Mutational analysis of a nanobody designed against a HicB-like antitoxin

The target is a protein from Dehalococcoides mccartyi that contains a HicB-like antitoxin domain, and the sequence used may cover only one domain. The modelled site spans strands and loops rich in acidic residues, together with a helical face bearing hydrophobic and polar side chains.

Target sequence: METISKNLDYYMGLPYTVVIEPDEDNDGGTYYVARALELTGCIGDGDTPEEALESLAIHKRMWIESQLADGASIPEPQQKFNDYTKLIA

Starting nanobody (VHH, 125 residues): QVQLVESGGGLVQAGGSLRLSCAASGRTVRVYLMGWFRQAPGKEREFVAAITLYSGRTYYADSVKGRFTISRDNAKNTVYLQMNSLKPEDTAVYYCAAPVDYYRGGRSPSAYDYWGQGTQVTVSS

Predicted complex (target, then binder):
């Protein structure tokens, strides 16, 4: 059985938790901030939720690339069903 | 972590121009926004300008709009504050700052976690 390495494509495909919130810009207009909650400081923004997600994806790729280059660990999204028996025990 | 170092401060006559730089180092991919604050003697630290690093959205205090321009150089992990039409009222220590987390875009110093040492800008009459 082949062991699948955890490279950039692996992490980019994981279902990280994304929160999108409106915020007020300096001129009183609305813009949007998107965050990948498991990836500390991984944030994007834009004039629409879609633009904020695009910005987040750029940041997420660079965030993960930096951690891989440093040999640092990269958080993975929580998998509630995978650990269900541990939570009940 | 992230270190921020300002440069470019100095003495300039009213009406003149000055460009400040803020270089970021360390785990810079965790920085999504960088901003400038200033503090005059006897006053509270006040917001000047900020820029988001992955979309380039800019923010300015009303007192500097049209005179100051914030910009970024992603290759150098550096932001710049171009200050034109300087007034004696712009005299202050200028600080570069960045939040560590998803704090909503803020004008309050408490929204920022990393701070530079400050650079003095003095505008003479």
């Amino acid at each position: 059985m082949e062991t699948i390495s955890k490279n950039l494509d692996y992490y980019m495909g994981l279902p990280y938790t994304v929160v999108i919130e409106p915020d007020e810009d300096n001129d009183g207009g609305t813009y949007y901030v998107a965050r990948a909650l498991e990836l500390t400081g991984c944030i994007g923004d834009g004039d629409t939720p879609e633009e904020a997600l695009e910005s987040l994806a750029i940041h997420k790729r660079m965030w993960i690339e930096s951690q891989l280059a440093d040999g640092a660990s990269i958080p993975e999204p929580q998998q509630k069903f995978n650990d269900y028996t541990k939570l009940i025990a | 972590q992230v270190q921020l170092v300002e440069s470019g401060g100095g003495l300039v006559q009213a009406g003149g121009s000055l460009r400040l730089s803020c270089a970021a180092s360390g785990r810079t991919v965790r920085v999504y926004l960088m901003g400038w604050f200033r503090q005059a003697p006897g006053k509270e630290r006040e917001f000047v300008a900020a820029i988001t690093l992955y979309s380039g959205r800019t923010y300015y205090a009303d007192s500097v709009k049209g005179r100051f321009t914030i910009s970024r150089d992603n290759a150098k992990n550096t932001v710049y504050l171009q200050m034109n039409s300087l007034k004696p009222e712009d005299t202050a220590v200028y600080y570069c700052a960045a939040p560590v987390d998803y704090y909503r875009g803020g004008r309050s110093p408490s929204a920022y976690d990393y701070w530079g040492q400050g650079t003095q800008v003095t505008v003479s009459s």

Residues are numbered sequentially along each chain, not by an antibody scheme. All structures and outcomes are computed, with each verdict set by a structure prediction model's interface score and not by experiment. Each step mutates the incumbent, the best design so far. At the start, the binder's CDR1 lies mainly on the target helix around Trp63, CDR2 stretches from target His59 to Asn26, and CDR3 meets target Asp23, Asn26, Arg35 and Ile43.

The first step, Y102I in CDR3, is predicted to weaken binding. Binder Tyr102 rests against target Arg35 and Ile43, and its backbone hydrogen-bonds to that arginine. The mutant cannot be placed reliably, so a preference for a flat ring over a branched side chain is only an inference.

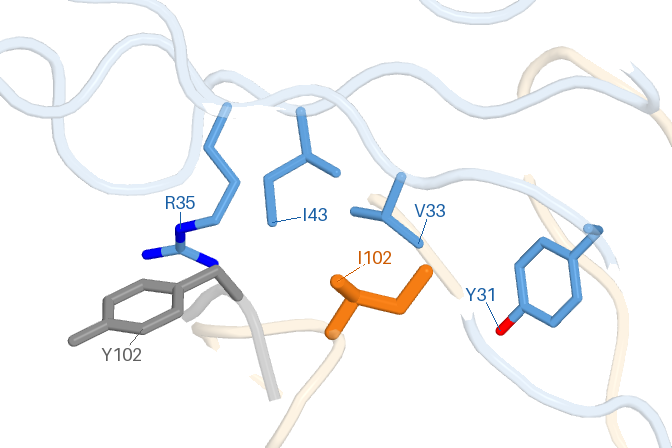
Y102I beside target Tyr31, Val33, Arg35 and Ile43, with the old side chain gray, the new one orange and target residues blue. The close-ups each come from a single predicted structure, whose polar contacts are dashed; the text follows the consensus of the predictions, so the two can differ.

Y59S in CDR2 is also inferior by the score. Binder Tyr59 lies against target Asn26 and Tyr31 and hydrogen-bonds to the latter. Serine is probably too short to reach these partners, although the mutant's placement is uncertain.

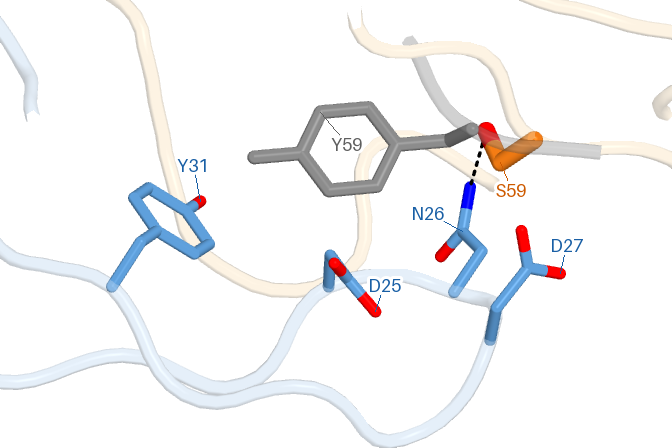
Y59S near target Asp25, Asn26, Asp27 and Tyr31.

V29Q/R30K/T52H is predicted to weaken binding greatly. In the incumbent, Val29 and Arg30 both lean on target Trp63, while binder Thr52 grazes target Asp45. A polar glutamine may suit the helix less well than valine, but without a dependable complex the loss cannot be assigned to one mutation.

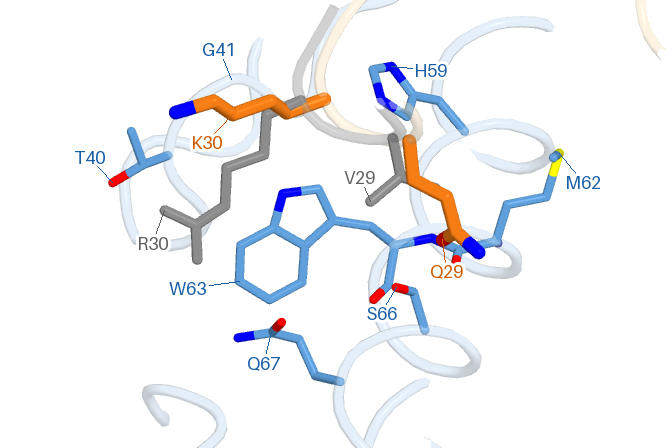
V29Q and R30K overlaid on the earlier pose, near target His59, Trp63 and Ser66.

Y54L/S55N/Y59H is far inferior by the score. It alters three CDR2 contacts at once: binder Tyr54 on target His59 and Met62, binder Ser55 hydrogen-bonded to target Asp45, and binder Tyr59 on target Tyr31. The model finds no trustworthy arrangement for the replacements.

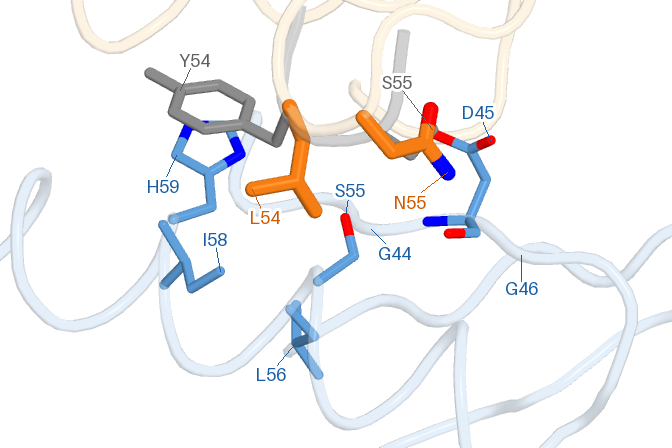
Y54L and S55N overlaid on the earlier pose, near target Asp45, Ile58 and His59.

With Y54K/D101K, predicted binding is again much weaker. One lysine replaces the ring lying on the target helix, and the other reverses a charge at the edge of target Gly41 and Ile43. Charges may be costly beside these largely nonpolar surfaces, though the new contacts are unresolved.

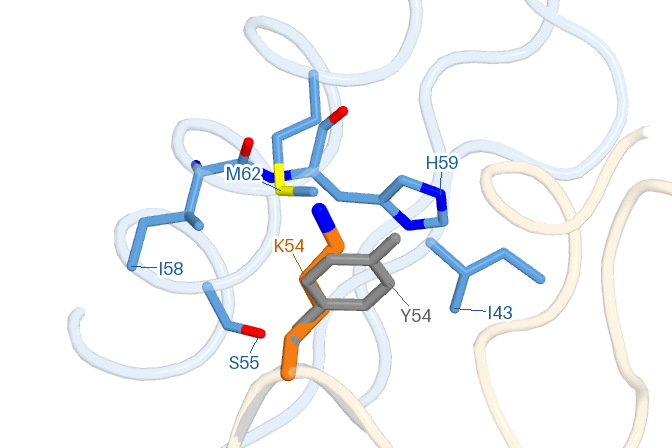
Y54K overlaid on the earlier pose, near target Ile58, His59 and Met62.

Y59K is predicted to strengthen binding greatly and becomes the incumbent. Binder Lys59 trades the tyrosine's contacts for a salt bridge to target Asp23, and a long, positive side chain plausibly suits this acidic stretch. Other contacts rearrange as well: binder Tyr32 gains a hydrogen bond to target Asp45, while binder Arg57 loses its salt bridge there. The gain may therefore involve more than the new charge pair.

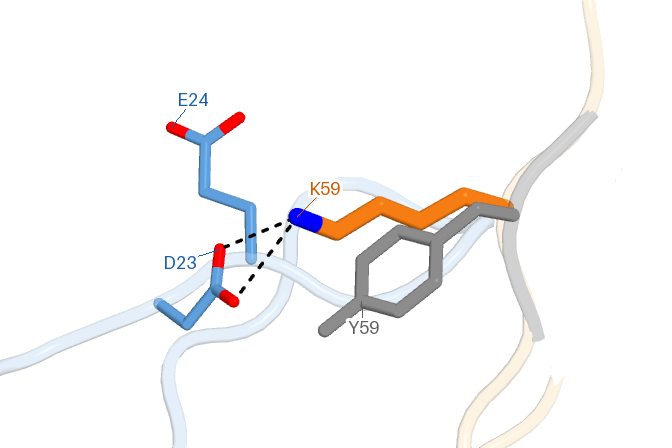
Y59K near target Asp23 and Glu24, with the old binder overlaid on the new pose.

The score ranks T52F/R57E/R104L far below the new incumbent, and the variant has no reliable placement. Binder Thr52 and Arg104 make only glancing contacts, whereas Arg57 forms a salt bridge with target Asp47 and lies against Asp25. Repulsion of the new glutamate by these aspartates is a likely contributor, but it is not tested alone.

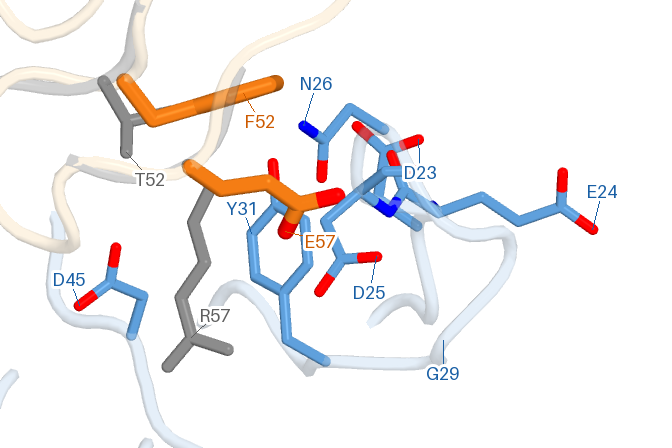
R57E and T52F overlaid on the earlier pose, near target Asp25, Tyr31 and Asp45.

R30S/T52Y is superior by the score and is carried forward. Where threonine hardly reached, binder Tyr52 lies against target Tyr31 and Asp45 and hydrogen-bonds to Tyr31. Binder Ser30 gives up most of the arginine's contact with target Trp63, while neighbouring Val29 regains its contacts with the helix. Better filling at position 52 and reduced bulk at position 30 could both contribute.

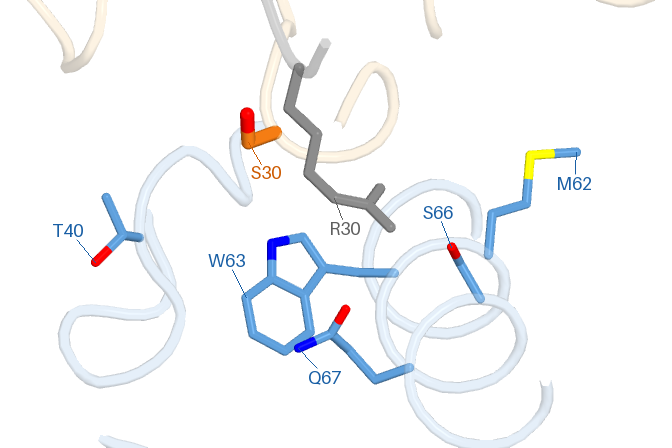
R30S near target Thr40, Met62, Trp63 and Ser66.

Y52R is predicted to weaken binding sharply. The arginine keeps the tyrosine's partners and adds a salt bridge to target Asp45, but the binder shifts. Its Arg57 loses both its own bridge to Asp45 and its packing against target Tyr31, and its Lys59 loses a hydrogen bond. The two arginines may be competing for one carboxylate.

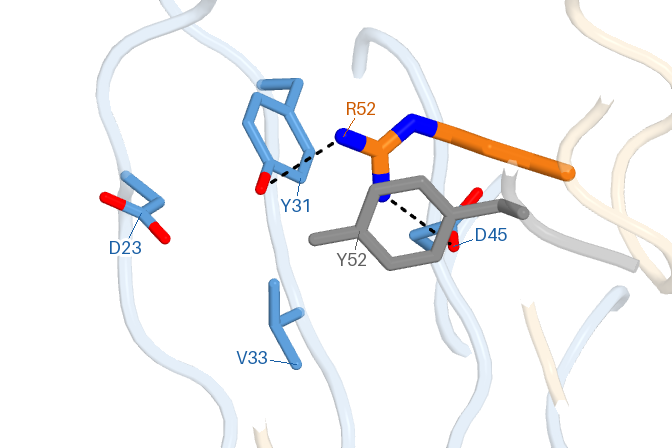
Y52R among target Asp23, Tyr31, Val33 and Asp45.

The reversion K59Y leaves the score essentially unchanged, so lysine stays. In this incumbent, Lys59 touches and hydrogen-bonds to target Tyr31. Tyrosine does the same and also reaches target Asp25 and Asn26. The earlier advantage of lysine thus appears to depend on the surrounding binder sequence, which now includes Ser30 and Tyr52.

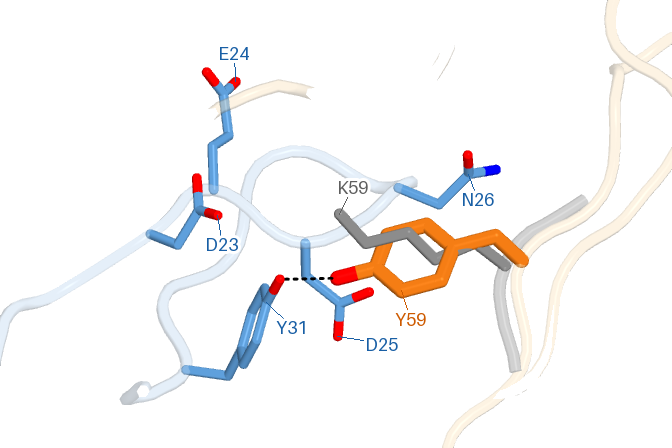
K59Y near target Asp23, Asp25, Asn26 and Tyr31.

R27K/V29P/Y102F is far inferior by the score. Binder Lys27 makes new polar contacts with target Gln67 and Asp70, but neither it nor Pro29 retains the packing against target Trp63. Binder Phe102, lacking a hydroxyl, loses the hydrogen bond to target Asp23 and only brushes Arg35 and Ile43. These losses apparently outweigh the gains.

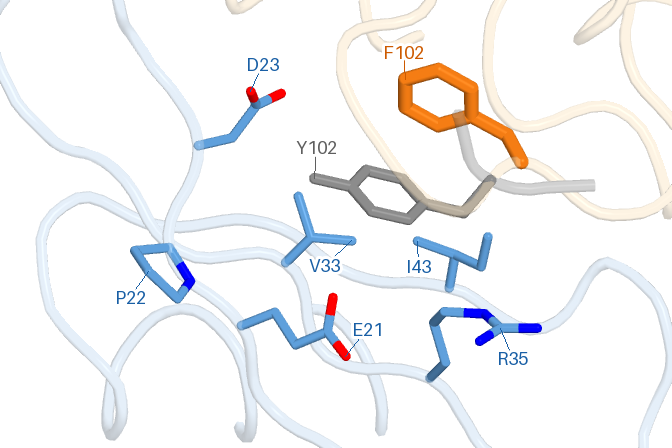
Y102F near target Asp23, Val33, Arg35 and Ile43.

V29A/Y54V/R104K is predicted to strengthen binding and replaces the incumbent. Binder Ala29 sheds side-chain contacts but keeps its backbone hydrogen bond to target His59. Binder Val54 meets target Ile58 and His59, where tyrosine met His59 and Met62. Binder Lys104 turns a marginal contact into packing against target Asp23 and a hydrogen bond to the Pro22 backbone. The smaller residues may let the loops settle differently, since binder Arg27 also gains a salt bridge to target Asp70.

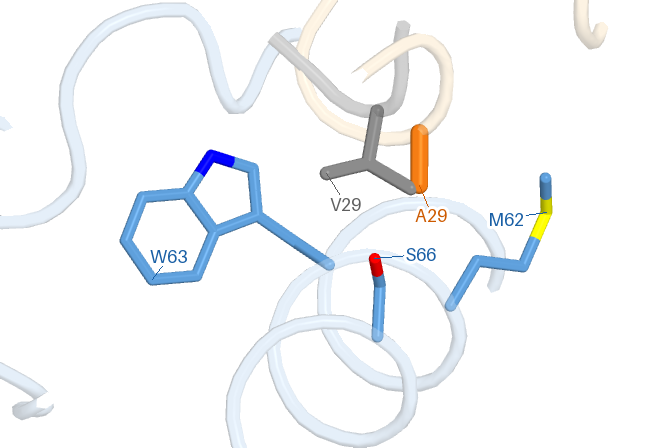
V29A beside target Met62, Trp63 and Ser66.

Predicted binding weakens with D101H/Y102H. Binder Asp101 contacts target Thr40 and the Gly41 backbone, while binder Tyr102 hydrogen-bonds to target Glu21 and Asp23 and covers Val33, Arg35 and Ile43. Neither histidine holds a stable contact. Binder Tyr103 takes over part of that surface, apparently without making up the loss.

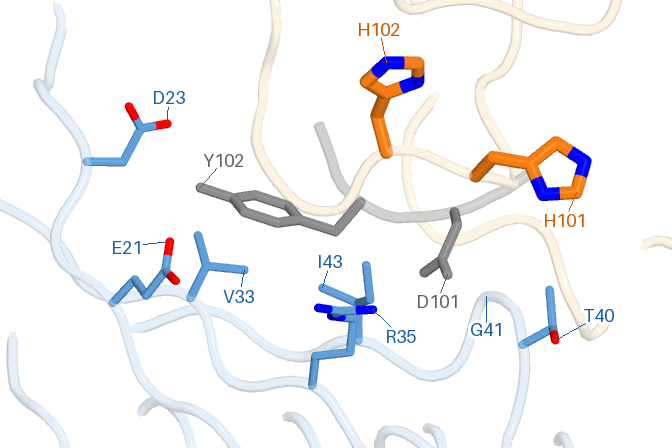
Y102H and D101H near target Glu21, Asp23, Arg35 and Thr40.

Y32W/R57L/D101E is inferior by the score. Binder Trp32 keeps the contact with target Ile43 and adds Gly41, while binder Glu101 disengages. Binder Leu57 still touches target Tyr31 but cannot replace the arginine's salt bridges to Asp25, Asp45 and Asp47, a plausible cost that this step does not isolate.

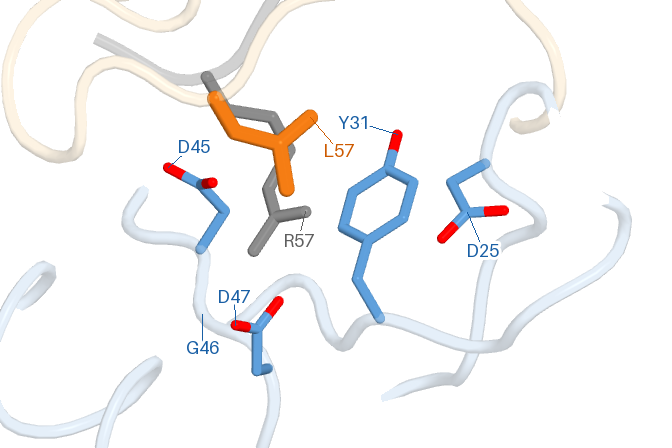
R57L among target Asp25, Tyr31, Asp45 and Asp47.

V54M/S55A/G105Y is predicted to weaken binding severely. At binder position 54, methionine exchanges target Ile58 for Met62. Binder Ala55 loses the serine's hydrogen bond to target Asp45, and binder Tyr105 loses the glycine's backbone bond to target Asp23. Both carboxylates are deprived of a partner, which may account for the decline.

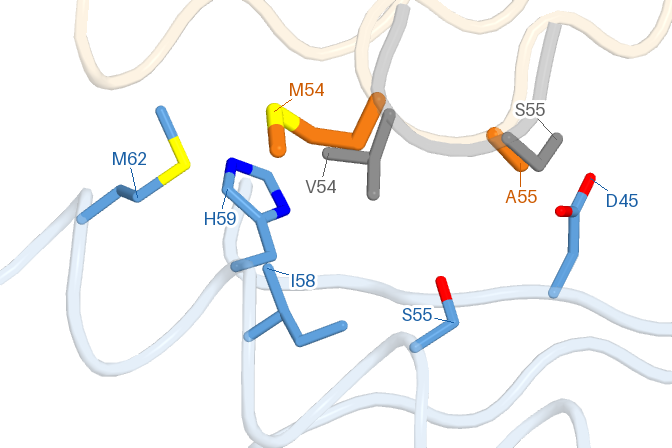
V54M and S55A near target Asp45, Ile58, His59 and Met62.

D101E alone scores about level with the incumbent and is not adopted. The longer side chain loses the bond to target Gly41 and only skims Thr40. The hydrogen bonds from binder Tyr102 to target Glu21 and from binder Lys104 to target Pro22 also disappear, so all three bonds seem dispensable. This points to Y32W or R57L as the likelier liability in the earlier combination.

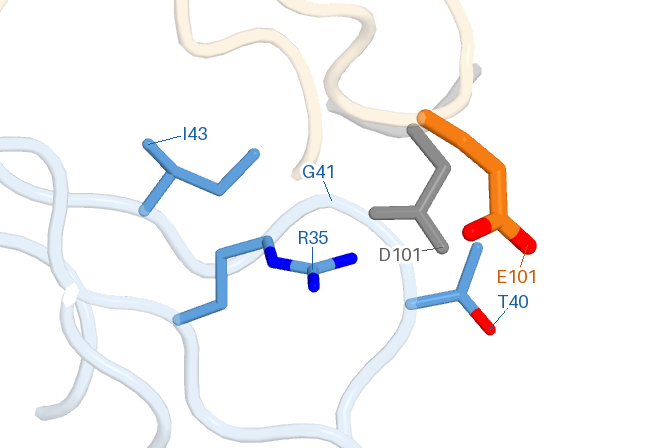
D101E near target Arg35, Thr40, Gly41 and Ile43.

By the score, S30Y/Y52I is far inferior. Binder Tyr30 presses on target Trp63, which serine only grazed, and binder Arg27 loses its salt bridge to target Asp70. Binder Ile52 preserves the tyrosine's packing but not its hydrogen bond to target Tyr31. Added bulk in CDR1, the missing hydroxyl, or both could be responsible.

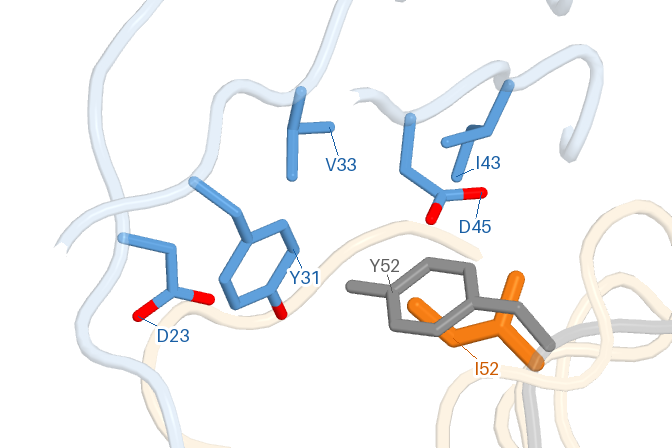
Y52I near target Tyr31, Val33, Ile43 and Asp45.

S55L is predicted to weaken binding greatly. Leucine puts a nonpolar group against target Asp45 in place of a hydrogen bond, and binder Arg57 loses its salt bridge to target Asp25. Covering a carboxylate while removing one of its donors is probably unfavorable.

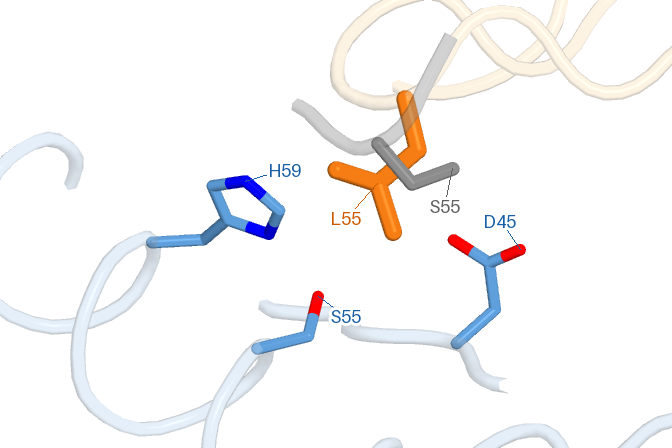
Binder S55L near target Asp45, Ser55 and His59.

S55G is also inferior by the score, though less severely. The binder backbone at Gly55, Gly56 and Arg57 now hydrogen-bonds to target Asp45, but the serine hydroxyl is gone and Arg57 loses its salt bridge to that aspartate. Backbone bonds seem to be an incomplete substitute for the side-chain arrangement.

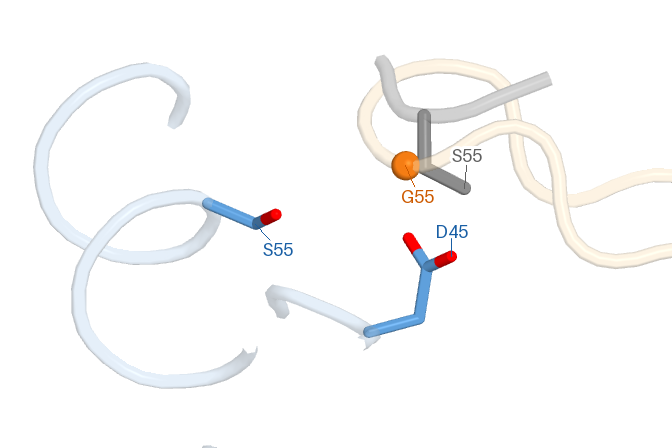
Binder S55G near target Asp45 and Ser55.

The best design overall carries V29A/R30S/T52Y/Y54V/Y59K/R104K. It is far superior to the start by the score, and its interface is predicted with confidence.

Final sequence: QVQLVESGGGLVQAGGSLRLSCAASGRTASVYLMGWFRQAPGKEREFVAAIYLVSGRTKYADSVKGRFTISRDNAKNTVYLQMNSLKPEDTAVYYCAAPVDYYKGGRSPSAYDYWGQGTQVTVSS

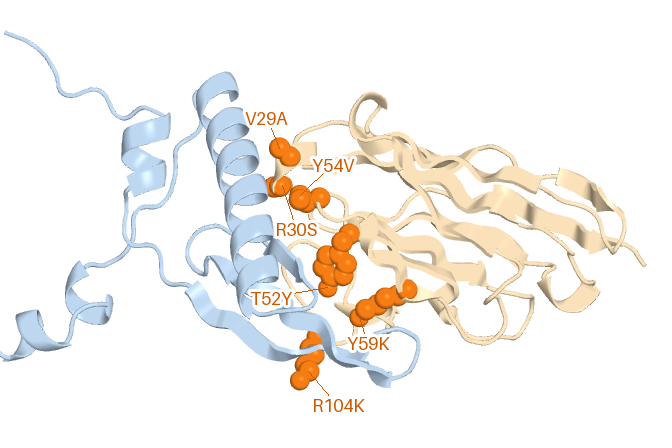
The final complex, with the target pale blue, the binder pale orange and side chains that differ from the start as orange spheres.

The predictions favor a binder that meets this target's acidic strands and loops with well-placed hydrogen-bond donors and positive charges. CDR2 carries much of the interface, with tyrosine at 52 against target Tyr31, a small hydroxyl side chain at 55 for target Asp45, and arginine at 57 among target Asp25, Asp45 and Asp47. Binder position 59 suits lysine near target Asp23, although tyrosine does about as well once Ser30 and Tyr52 are present. In CDR3, the favored residues are tyrosine at 102, which combines ring packing with hydrogen bonding, lysine at 104 and glycine at 105. Toward the helix, small residues at binder positions 29, 30 and 54 accompany an Arg27 salt bridge to target Asp70. The preferences on the helix side and at 104 and 105 rest only on combined mutations.

The predictions disfavor leucine or glycine at binder position 55, arginine at 52, replacement of Tyr102, and combinations that remove the charge of Arg57. An added contact appears to be worth little if it displaces the existing network around target Tyr31 and Asp45.